# Side-chain changes in a minibinder against a DUF952 domain-containing protein

The target was a DUF952 domain-containing protein from Acaryochloridaceae.

Target sequence: MWENKSILKVGMIFPIRTDARLKTMIFHIAQAIDWQAAQAAGVYKASSLANEGFIHCSDQHQVLEVAHRLFQNRQDLVLIEINPQCLDVEVRYENCEGGEEQYPHIYGMIPLKAIITVFPFMPEAGVFTLPLELRS

Starting binder sequence: QKKYKYKLTREERKEFLDFYVKVTLEFNKIYKGNPKDFRKQFREFVKKRKLNPKILEYMKEYFFPQ

Here is the predicted structure of the unmutated complex.
């Protein structure tokens, strides 16, 4: 069961979320060229931010399903590991496509300080596998 | 343990990522081949480049697993 807790305190407007998913990394599949641009700009932006108001992300176990569903023929990708505790914008777990799962959405730009690791993310014959560092 | 075999320093990981991004962008500019064969042809493109031997070994395991 997933639950967002908000606590308003004197001197604070945005409370810290306490859900266990907030204490683990979230992931974003990006084009290599957009990552290159982010290094120059100091922040990462996806086109969905302008078009939908948020950046689409995944928990680790959701990455491969998303990759196969949305990125199957893309060869120019990186997988961006993000610490949500380092974001200064809201993260919401939402169902945007009518399926059974909720996905983390970042409601703003991602500063480089929140980007922990960037992995090459290239399929072989249309099949994605997780980066070596993330396999268990 | 296989995790021990694949451990890169922070500097080596940056070198690996920078190589991947550069080569991918270069290859995409000039290559318009079948998407299903991209990794196979990417491998051939990469073979012609000199890399740090440790990075090359890591790259082989990363992209060309057994």
């Amino acid at each position: 069961m997933w639950e967002n807790k908000s606590i308003l305190k004197v001197g604070m407007i945005f409370p810290i979320r306490t859900d266990a998913r907030l204490k683990t990394m979230i992931f974003h599949i990006a084009q290599a060229i957009d990552w290159q641009a982010a290094q120059a700009a100091g922040v990462y932006k996806a086109s969905s931010l302008a078009n939908e108001g948020f950046i689409h992300c995944s928990d680790q176990h959701q990455v491969l399903e998303v990759a196969h569903r949305l990125f199957q023929n893309r060869q120019d990708l990186v997988l961006i590991e993000i610490n949500p505790q380092c974001l200064d914008v809201e993260v919401r777990y939402e169902n945007c496509e009518g399926g059974e799962e909720q996905y983390p959405h970042i409601y703003g730009m991602i500063p480089l300080k929140a980007i922990i690791t960037v992995f090459p993310f290239m399929p072989e014959a249309g099949v994605f596998t997780l980066p070596l560092e993330l396999r268990s | 343990q296989k995790k021990y075999k694949y451990k890169l320093t922070r500097e080596e990981r940056k070198e690996f990522l920078d190589f991947y991004v550069k080569v991918t962008l270069e290859f995409n500019k000039i290559y318009k081949g079948n998407p299903k064969d991209f990794r196979k042809q990417f491998r051939e493109f990469v073979k012609k480049r000199k890399l740090n031997p440790k990075i090359l070994e890591y790259m082989k395991e990363y992209f060309f697993p057994q």

All structures and binding outcomes described here were computed rather than measured.

Step 1. The starting design served as the first reference. Tyr20→Leu, in binder helix 1, replaced a residue that hydrogen-bonded to the backbone of target Leu77 and lay against Val78, Pro120 and Met122. Predicted association was strongly disfavored relative to the reference. No reliable binding arrangement emerged, suggesting that this site needed the aromatic ring, its hydroxyl or both.

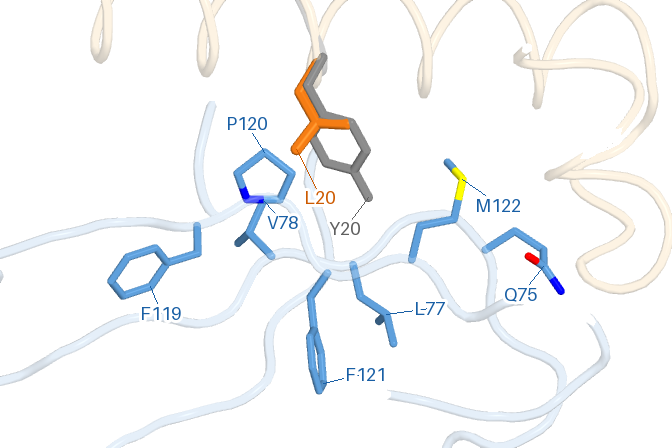
Tyr20→Leu laid onto the reference pose, with the old side chain gray, the new one orange, and target residues including Leu77, Val78, Pro120 and Met122 blue. In every panel, a dashed line is a polar contact in that particular model; some don't hold up in repeat predictions, and the text doesn't count them.

Step 2. Tyr20→Arg was combined with Phe38→Tyr and Arg39→Val in helix 2. Binder Tyr20 had bonded to target Leu77, Phe38 had touched target Gln75 and Met122, and Arg39 had engaged target Met122, Pro123 and Glu124. The changes were predicted to leave the binder binding far less tightly. The variant could not be placed with confidence, and no single change could be blamed.

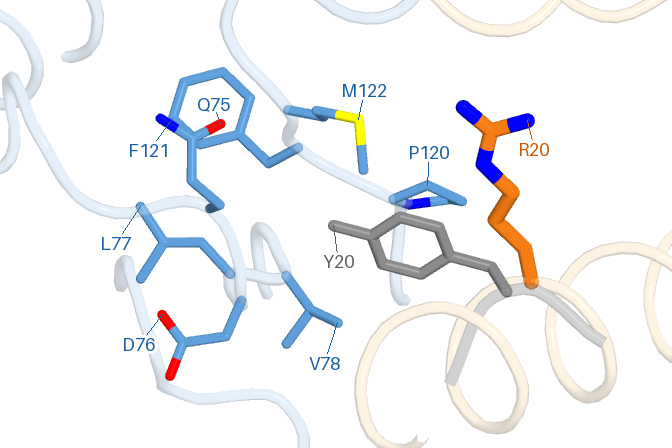
Tyr20→Arg laid onto the reference pose, near target Leu77, Val78, Pro120 and Met122.

Step 3. Leu17→Lys and Leu25→Gln in helix 1 accompanied Phe38→Asn. On the target, Leu17 had contacted Val118 and Pro120, Leu25 had met Ile33, and Phe38 had met Gln75 and Met122. The modelled variant looked like a much worse binder than the reference. It found no dependable pose, plausibly because polar groups had replaced side chains covering a largely nonpolar surface.

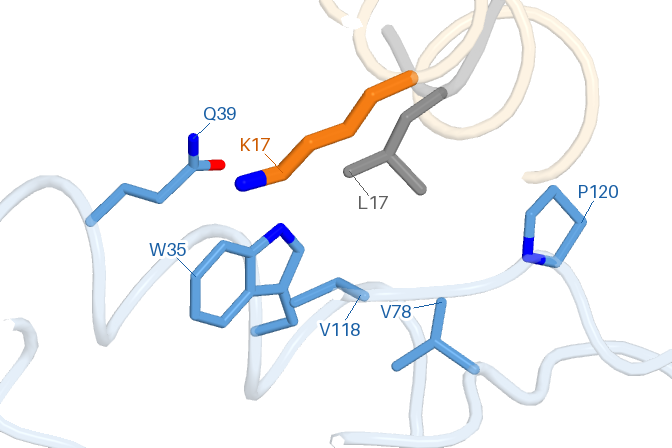
Leu17→Lys laid onto the reference pose, near target Trp35, Val118 and Pro120.

Step 4. Asn28→Lys altered a helix 1 residue that only grazed target Asp76. Predicted association was strongly favored, and this variant became the reference. Lys28 rested against Asp76 and formed a salt bridge with it, so its reach and positive charge likely explained the gain. Among other shifts, binder Tyr20 gained a hydrogen bond to the backbone of target Phe121, while binder Arg39 lost its bond to that of Pro123.

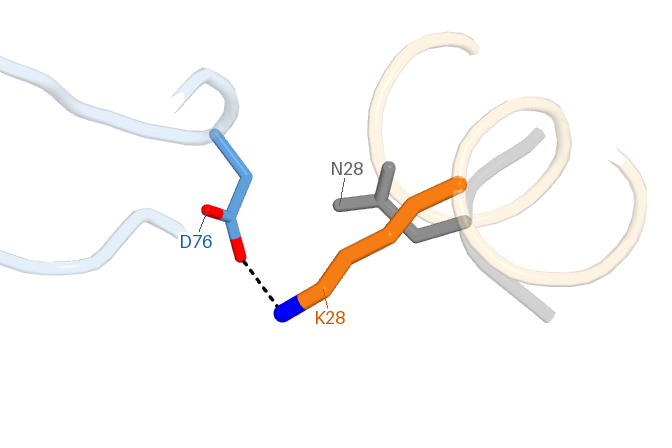
Asn28→Lys beside target Asp76.

Step 5. Thr24→Asp changed a helix 1 residue lying against target Asp76 and Met122. This was expected to leave the binder binding far less tightly than the reference. No convincing complex was obtained. A carboxylate here would probably repel target Asp76 and be costly to bury beside the methionine.

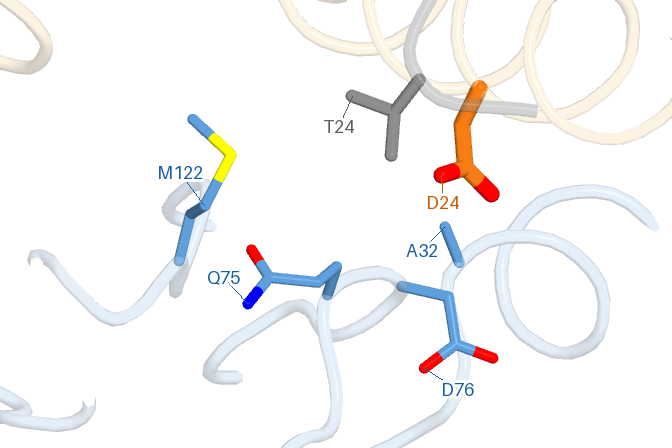
Thr24→Asp with target Ala32, Gln75, Asp76 and Met122.

Step 6. Arg39→Pro replaced the helix 2 residue that hydrogen-bonded to the backbone of target Met122, touched Pro123 and formed a salt bridge with Glu124. In the prediction, the variant looked like a worse binder than the reference. Pro39 touched target Gln75, Met122 and Pro123 but made no polar bonds. That loss, or proline's tendency to distort helices, may have been responsible.

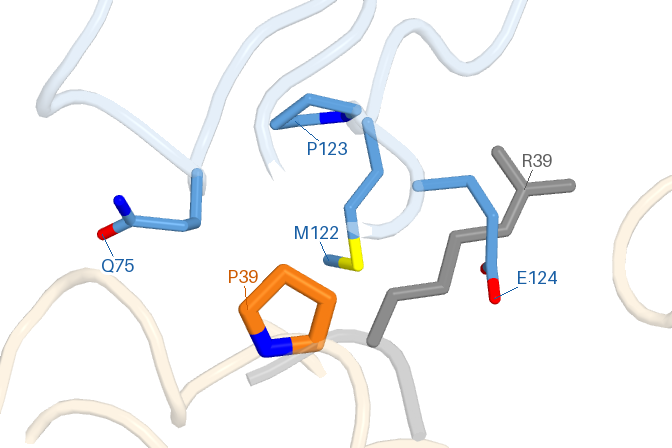
Arg39→Pro with target Gln75, Met122, Pro123 and Glu124.

Step 7. Leu25→Val shortened the helix 1 side chain resting on target Ile33. Computed association was strongly disfavored relative to the reference. Val25 still reached Ile33, although binder Thr24 lost contact with target Met122. The contacts did not explain so large an effect; a shorter, β-branched residue may have suited both the surface and the helix less well.

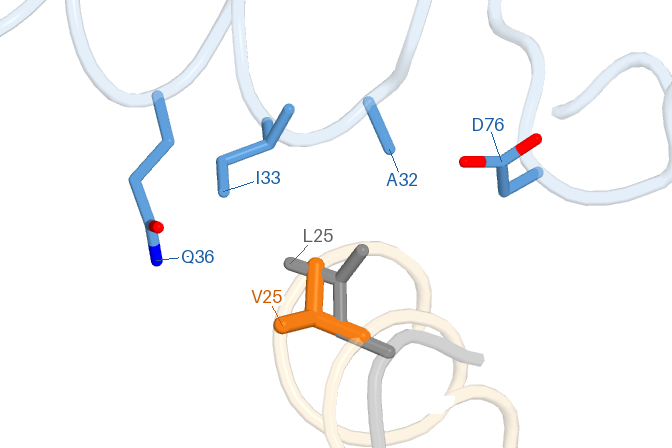
Leu25→Val with target Ala32, Ile33, Gln36 and Asp76.

Step 8. Tyr20→Glu replaced the ring that lay on target Val78, Pro120 and Met122 and bonded through its hydroxyl to the Leu77 and Phe121 backbone. The change was predicted to leave binding far weaker than in the reference. As with leucine here, no trustworthy pose resulted. Glutamate presumably lacked the needed shape and hydrogen-bond donor, and brought charge among nonpolar residues.

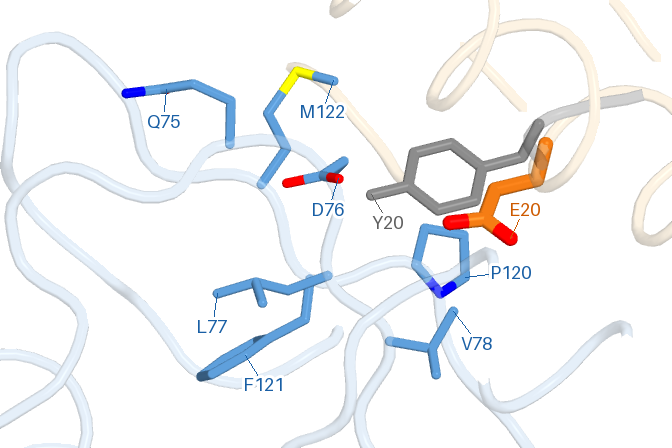
Tyr20→Glu laid onto the reference pose, near target Leu77, Val78, Pro120, Phe121 and Met122.

Step 9. Phe38→His exchanged the helix 2 ring that contacted target Gln75 and Met122. The modelled variant looked like a much worse binder than the reference. His38 kept only the Gln75 contact, binder Thr24 also parted from target Met122, and binder Tyr20 lost its bond to target Phe121. A smaller, more polar ring probably covered the methionine poorly.

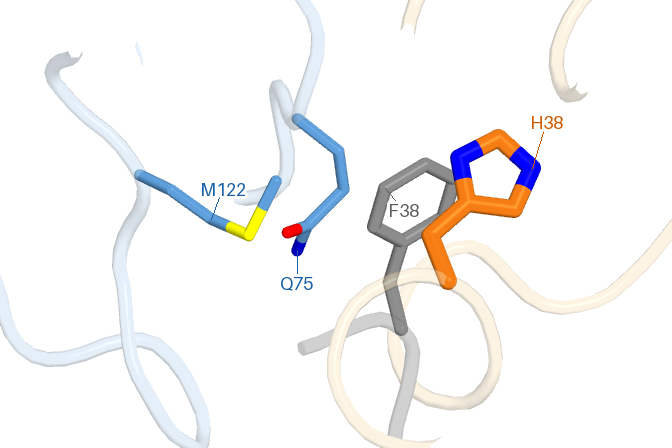
Phe38→His with target Gln75 and Met122.

Step 10. Leu17→Ile and Thr24→Val in helix 1 came with Leu51→Gly in a loop. Leu17 had touched target Trp35 and Val118, Thr24 had touched target Asp76 and Met122, and Leu51 had no lasting target contact. Predicted association was favored, and the variant, which retained Lys28, became the reference. Ile17 lay along the target strand at Val118, Phe119 and Pro120, Val24 stayed on Asp76, and Gly51 remained outside the interface. Binder Asp18 also gained a hydrogen bond to target Gln39. Better seating of helix 1 was a plausible cause, but no change was tested alone.

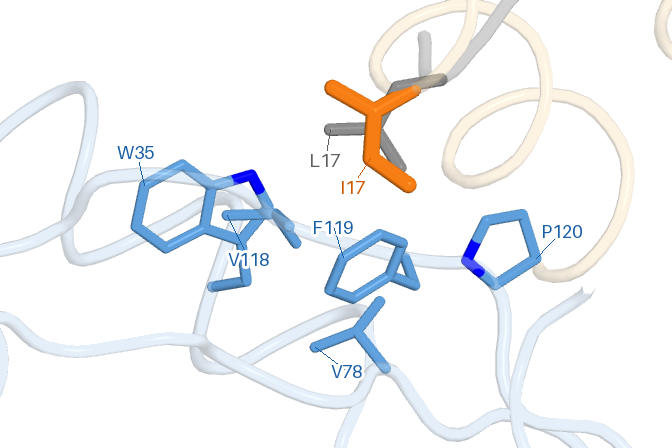
Leu17→Ile with target Trp35, Val118, Phe119 and Pro120.

Step 11. Arg39→His replaced the side chain that bonded to the backbone of target Met122 and paired with Glu124. The binder was expected to bind about as tightly as the reference, and the change was not kept. His39 touched target Met122 and Glu124 and hydrogen-bonded to the Pro123 backbone. The salt bridge therefore seemed dispensable when packing and a backbone bond remained.

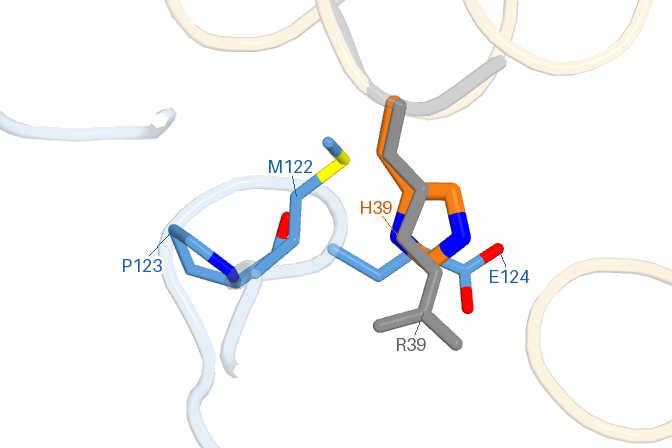
Arg39→His with target Met122, Pro123 and Glu124.

Step 12. Lys2→Arg and Tyr4→Leu in the N-terminal loop accompanied Arg13→Gln in helix 1. Lys2 had no persistent target contact, Tyr4 had touched target Leu132, and Arg13 had formed a salt bridge with target Glu133. The modelled variant looked like neither a better nor a worse binder, so the reference stood. Arg2 and Leu4 met target Leu132, and Leu4 also reached Glu133. Gln13 touched target Thr117 and bonded to the Val118 backbone, perhaps offsetting the lost charge pair.

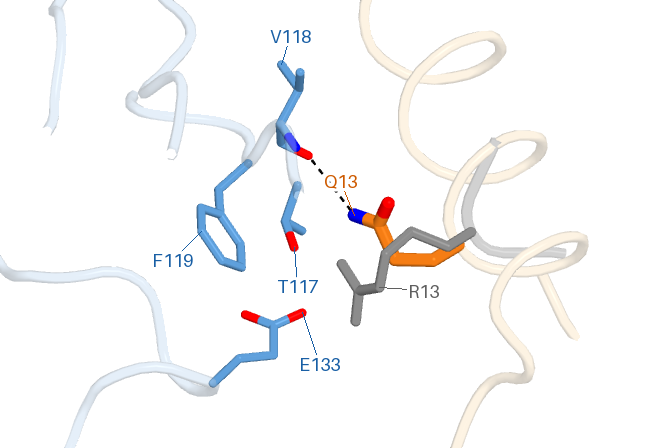
Arg13→Gln with target Thr117, Val118, Phe119 and Glu133.

Step 13. Lys2→Arg, Arg13→Gln and Arg39→His were combined. Lys2 had been free of the target, while the arginines had paired with target Glu133 and Glu124, respectively. Predicted association was on par with the reference, which was retained. Gln13 and His39 again bonded to the target backbone at Val118 and Pro123, possibly compensating for the salt bridges. Arg2 touched target Leu132 but approached the like-charged Arg135.

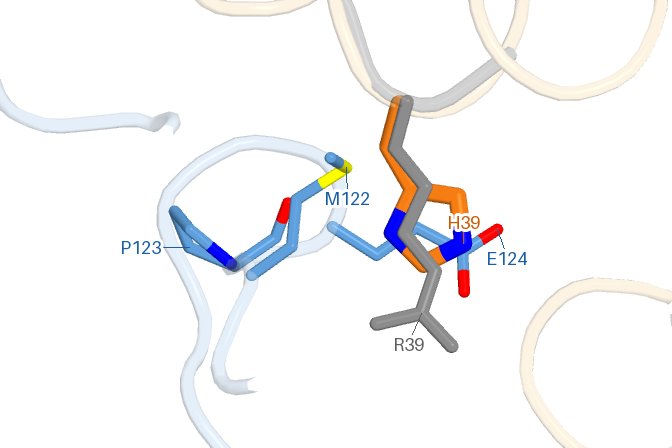
Arg39→His beside target Met122, Pro123 and Glu124.

Step 14. Lys2→Arg was made alone, at a loop position with no stable hold on the target. Computed binding was about as tight as before, and the reference was unchanged. Arg2 made no lasting contact either, suggesting that its earlier contact with target Leu132 was incidental or depended on other changes.

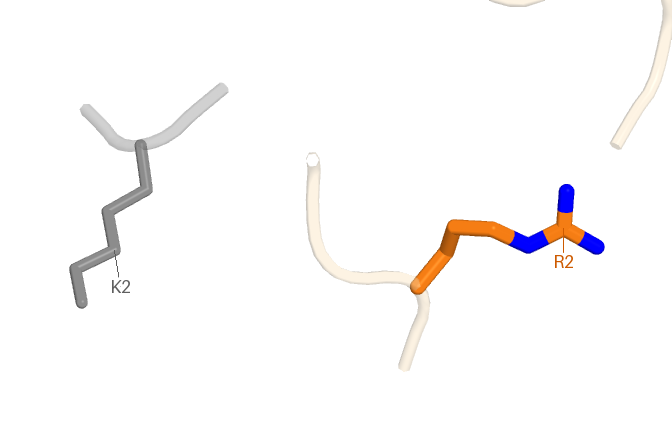
Lys2→Arg with the old binder laid onto the new pose and no target residue close enough to draw.

Step 15. Val24→Phe and Arg39→Gln were joined by Glu61→Asn in helix 3. On the target, Val24 had touched Asp76, Arg39 had engaged Met122 through Glu124, and Glu61 had only brushed Leu132. In the prediction, the variant looked like a far worse binder than the reference. Phe24 spread over target Gln75, Asp76 and Met122, Gln39 hydrogen-bonded to target Pro123 and Glu124, and Asn61 made no regular contact. Binder Tyr20 lost its hold on target Leu77 and Val78. The bulky Phe24, one helical turn away, may have displaced it, though that change was not isolated.

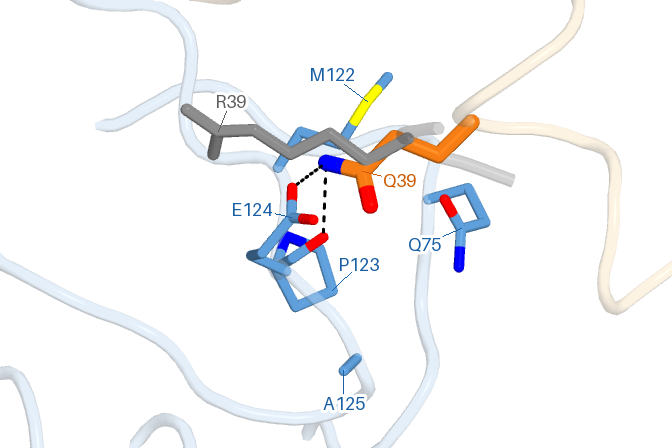
Arg39→Gln with target Gln75, Met122, Pro123 and Glu124.

Step 16. Lys36→Arg altered a helix 2 residue in marginal contact with target Ala125. Computed association was on par with the reference, and the change was not carried forward. Arg36 lay against Ala125 and hydrogen-bonded to its backbone. Such a peripheral bond may have offered little over bonding to water.

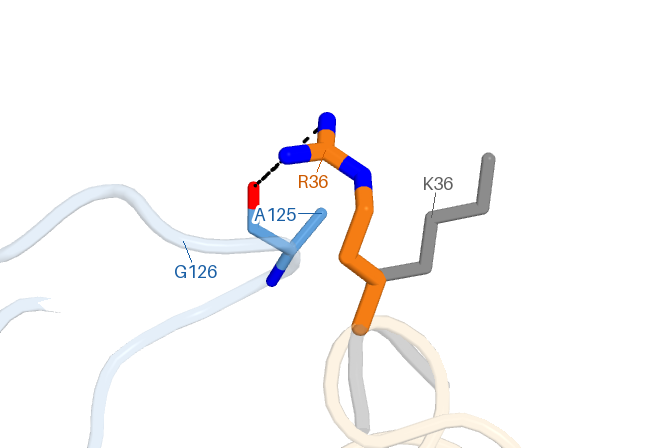
Lys36→Arg with target Ala125 and Gly126.

Step 17. Leu25→Pro replaced the helix 1 side chain now covering target Ala32 and Ile33. The change was predicted to leave the binder binding less tightly than the reference. Pro25 no longer held the target, binder Val21 lost target Gln36, and binder Tyr62 traded its hydrogen bond to target Glu133 for one to the Pro120 backbone. As with valine, shorter reach and a poorer fit to the helix were likely causes, though the contacts did not explain why proline cost less.

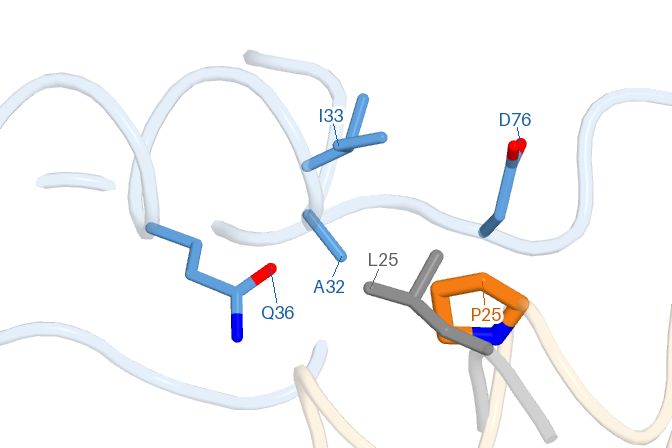
Leu25→Pro with target Ala32, Ile33, Gln36 and Asp76.

Step 18. Arg49→Gln changed a binder loop residue with no sustained target contact. The modelled variant looked like neither a better nor a worse binder, and the reference stood. Gln49 also stayed clear of the target, which probably explained the tolerance.

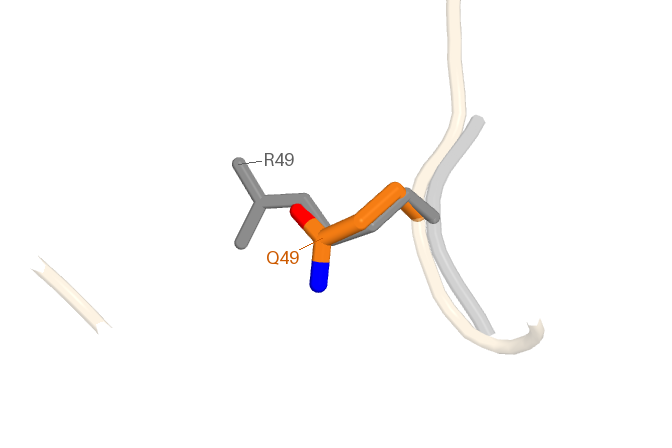
Arg49→Gln, with no target residue close enough to draw.

The best design was that of step 10, carrying Leu17→Ile, Thr24→Val, Asn28→Lys and Leu51→Gly. It was predicted to bind far better than the starting design, and its interface was modelled with confidence.

Final binder sequence: QKKYKYKLTREERKEFIDFYVKVVLEFKKIYKGNPKDFRKQFREFVKKRKGNPKILEYMKEYFFPQ

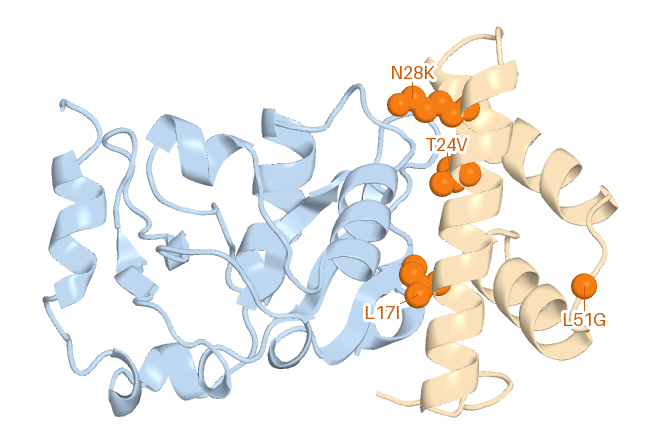
The final complex, with the target pale blue, the binder pale orange and the side chains that differ from the start shown as orange spheres.

The predictions favored a nonpolar core around target Pro120 and Met122, supplied by binder Phe16, Ile17, Tyr20, Phe38, Phe42, Tyr62 and Phe63. Single changes supported tyrosine at position 20, which combined ring packing with a bond to the target Leu77 backbone, and a hydrophobic ring at position 38. The other aromatic residues of this core were not varied. Along helix 1, the predictions favored leucine at 25 against target Ala32 and Ile33, and lysine at 28 opposite target Asp76. An aliphatic residue at 17 and a small, uncharged one at 24 also appeared suitable, although that evidence came mostly from combined changes.

The rim was more permissive. Binder position 39 accepted arginine or histidine, each bonded to the target backbone, position 13 accepted glutamine alongside other changes, and the changes at 2, 36 and 49 made little difference. The predictions argued against replacing Tyr20, putting polar or charged groups in the core, placing an acid or possibly a bulky ring at 24, shortening Leu25, and introducing proline into the contacting helices.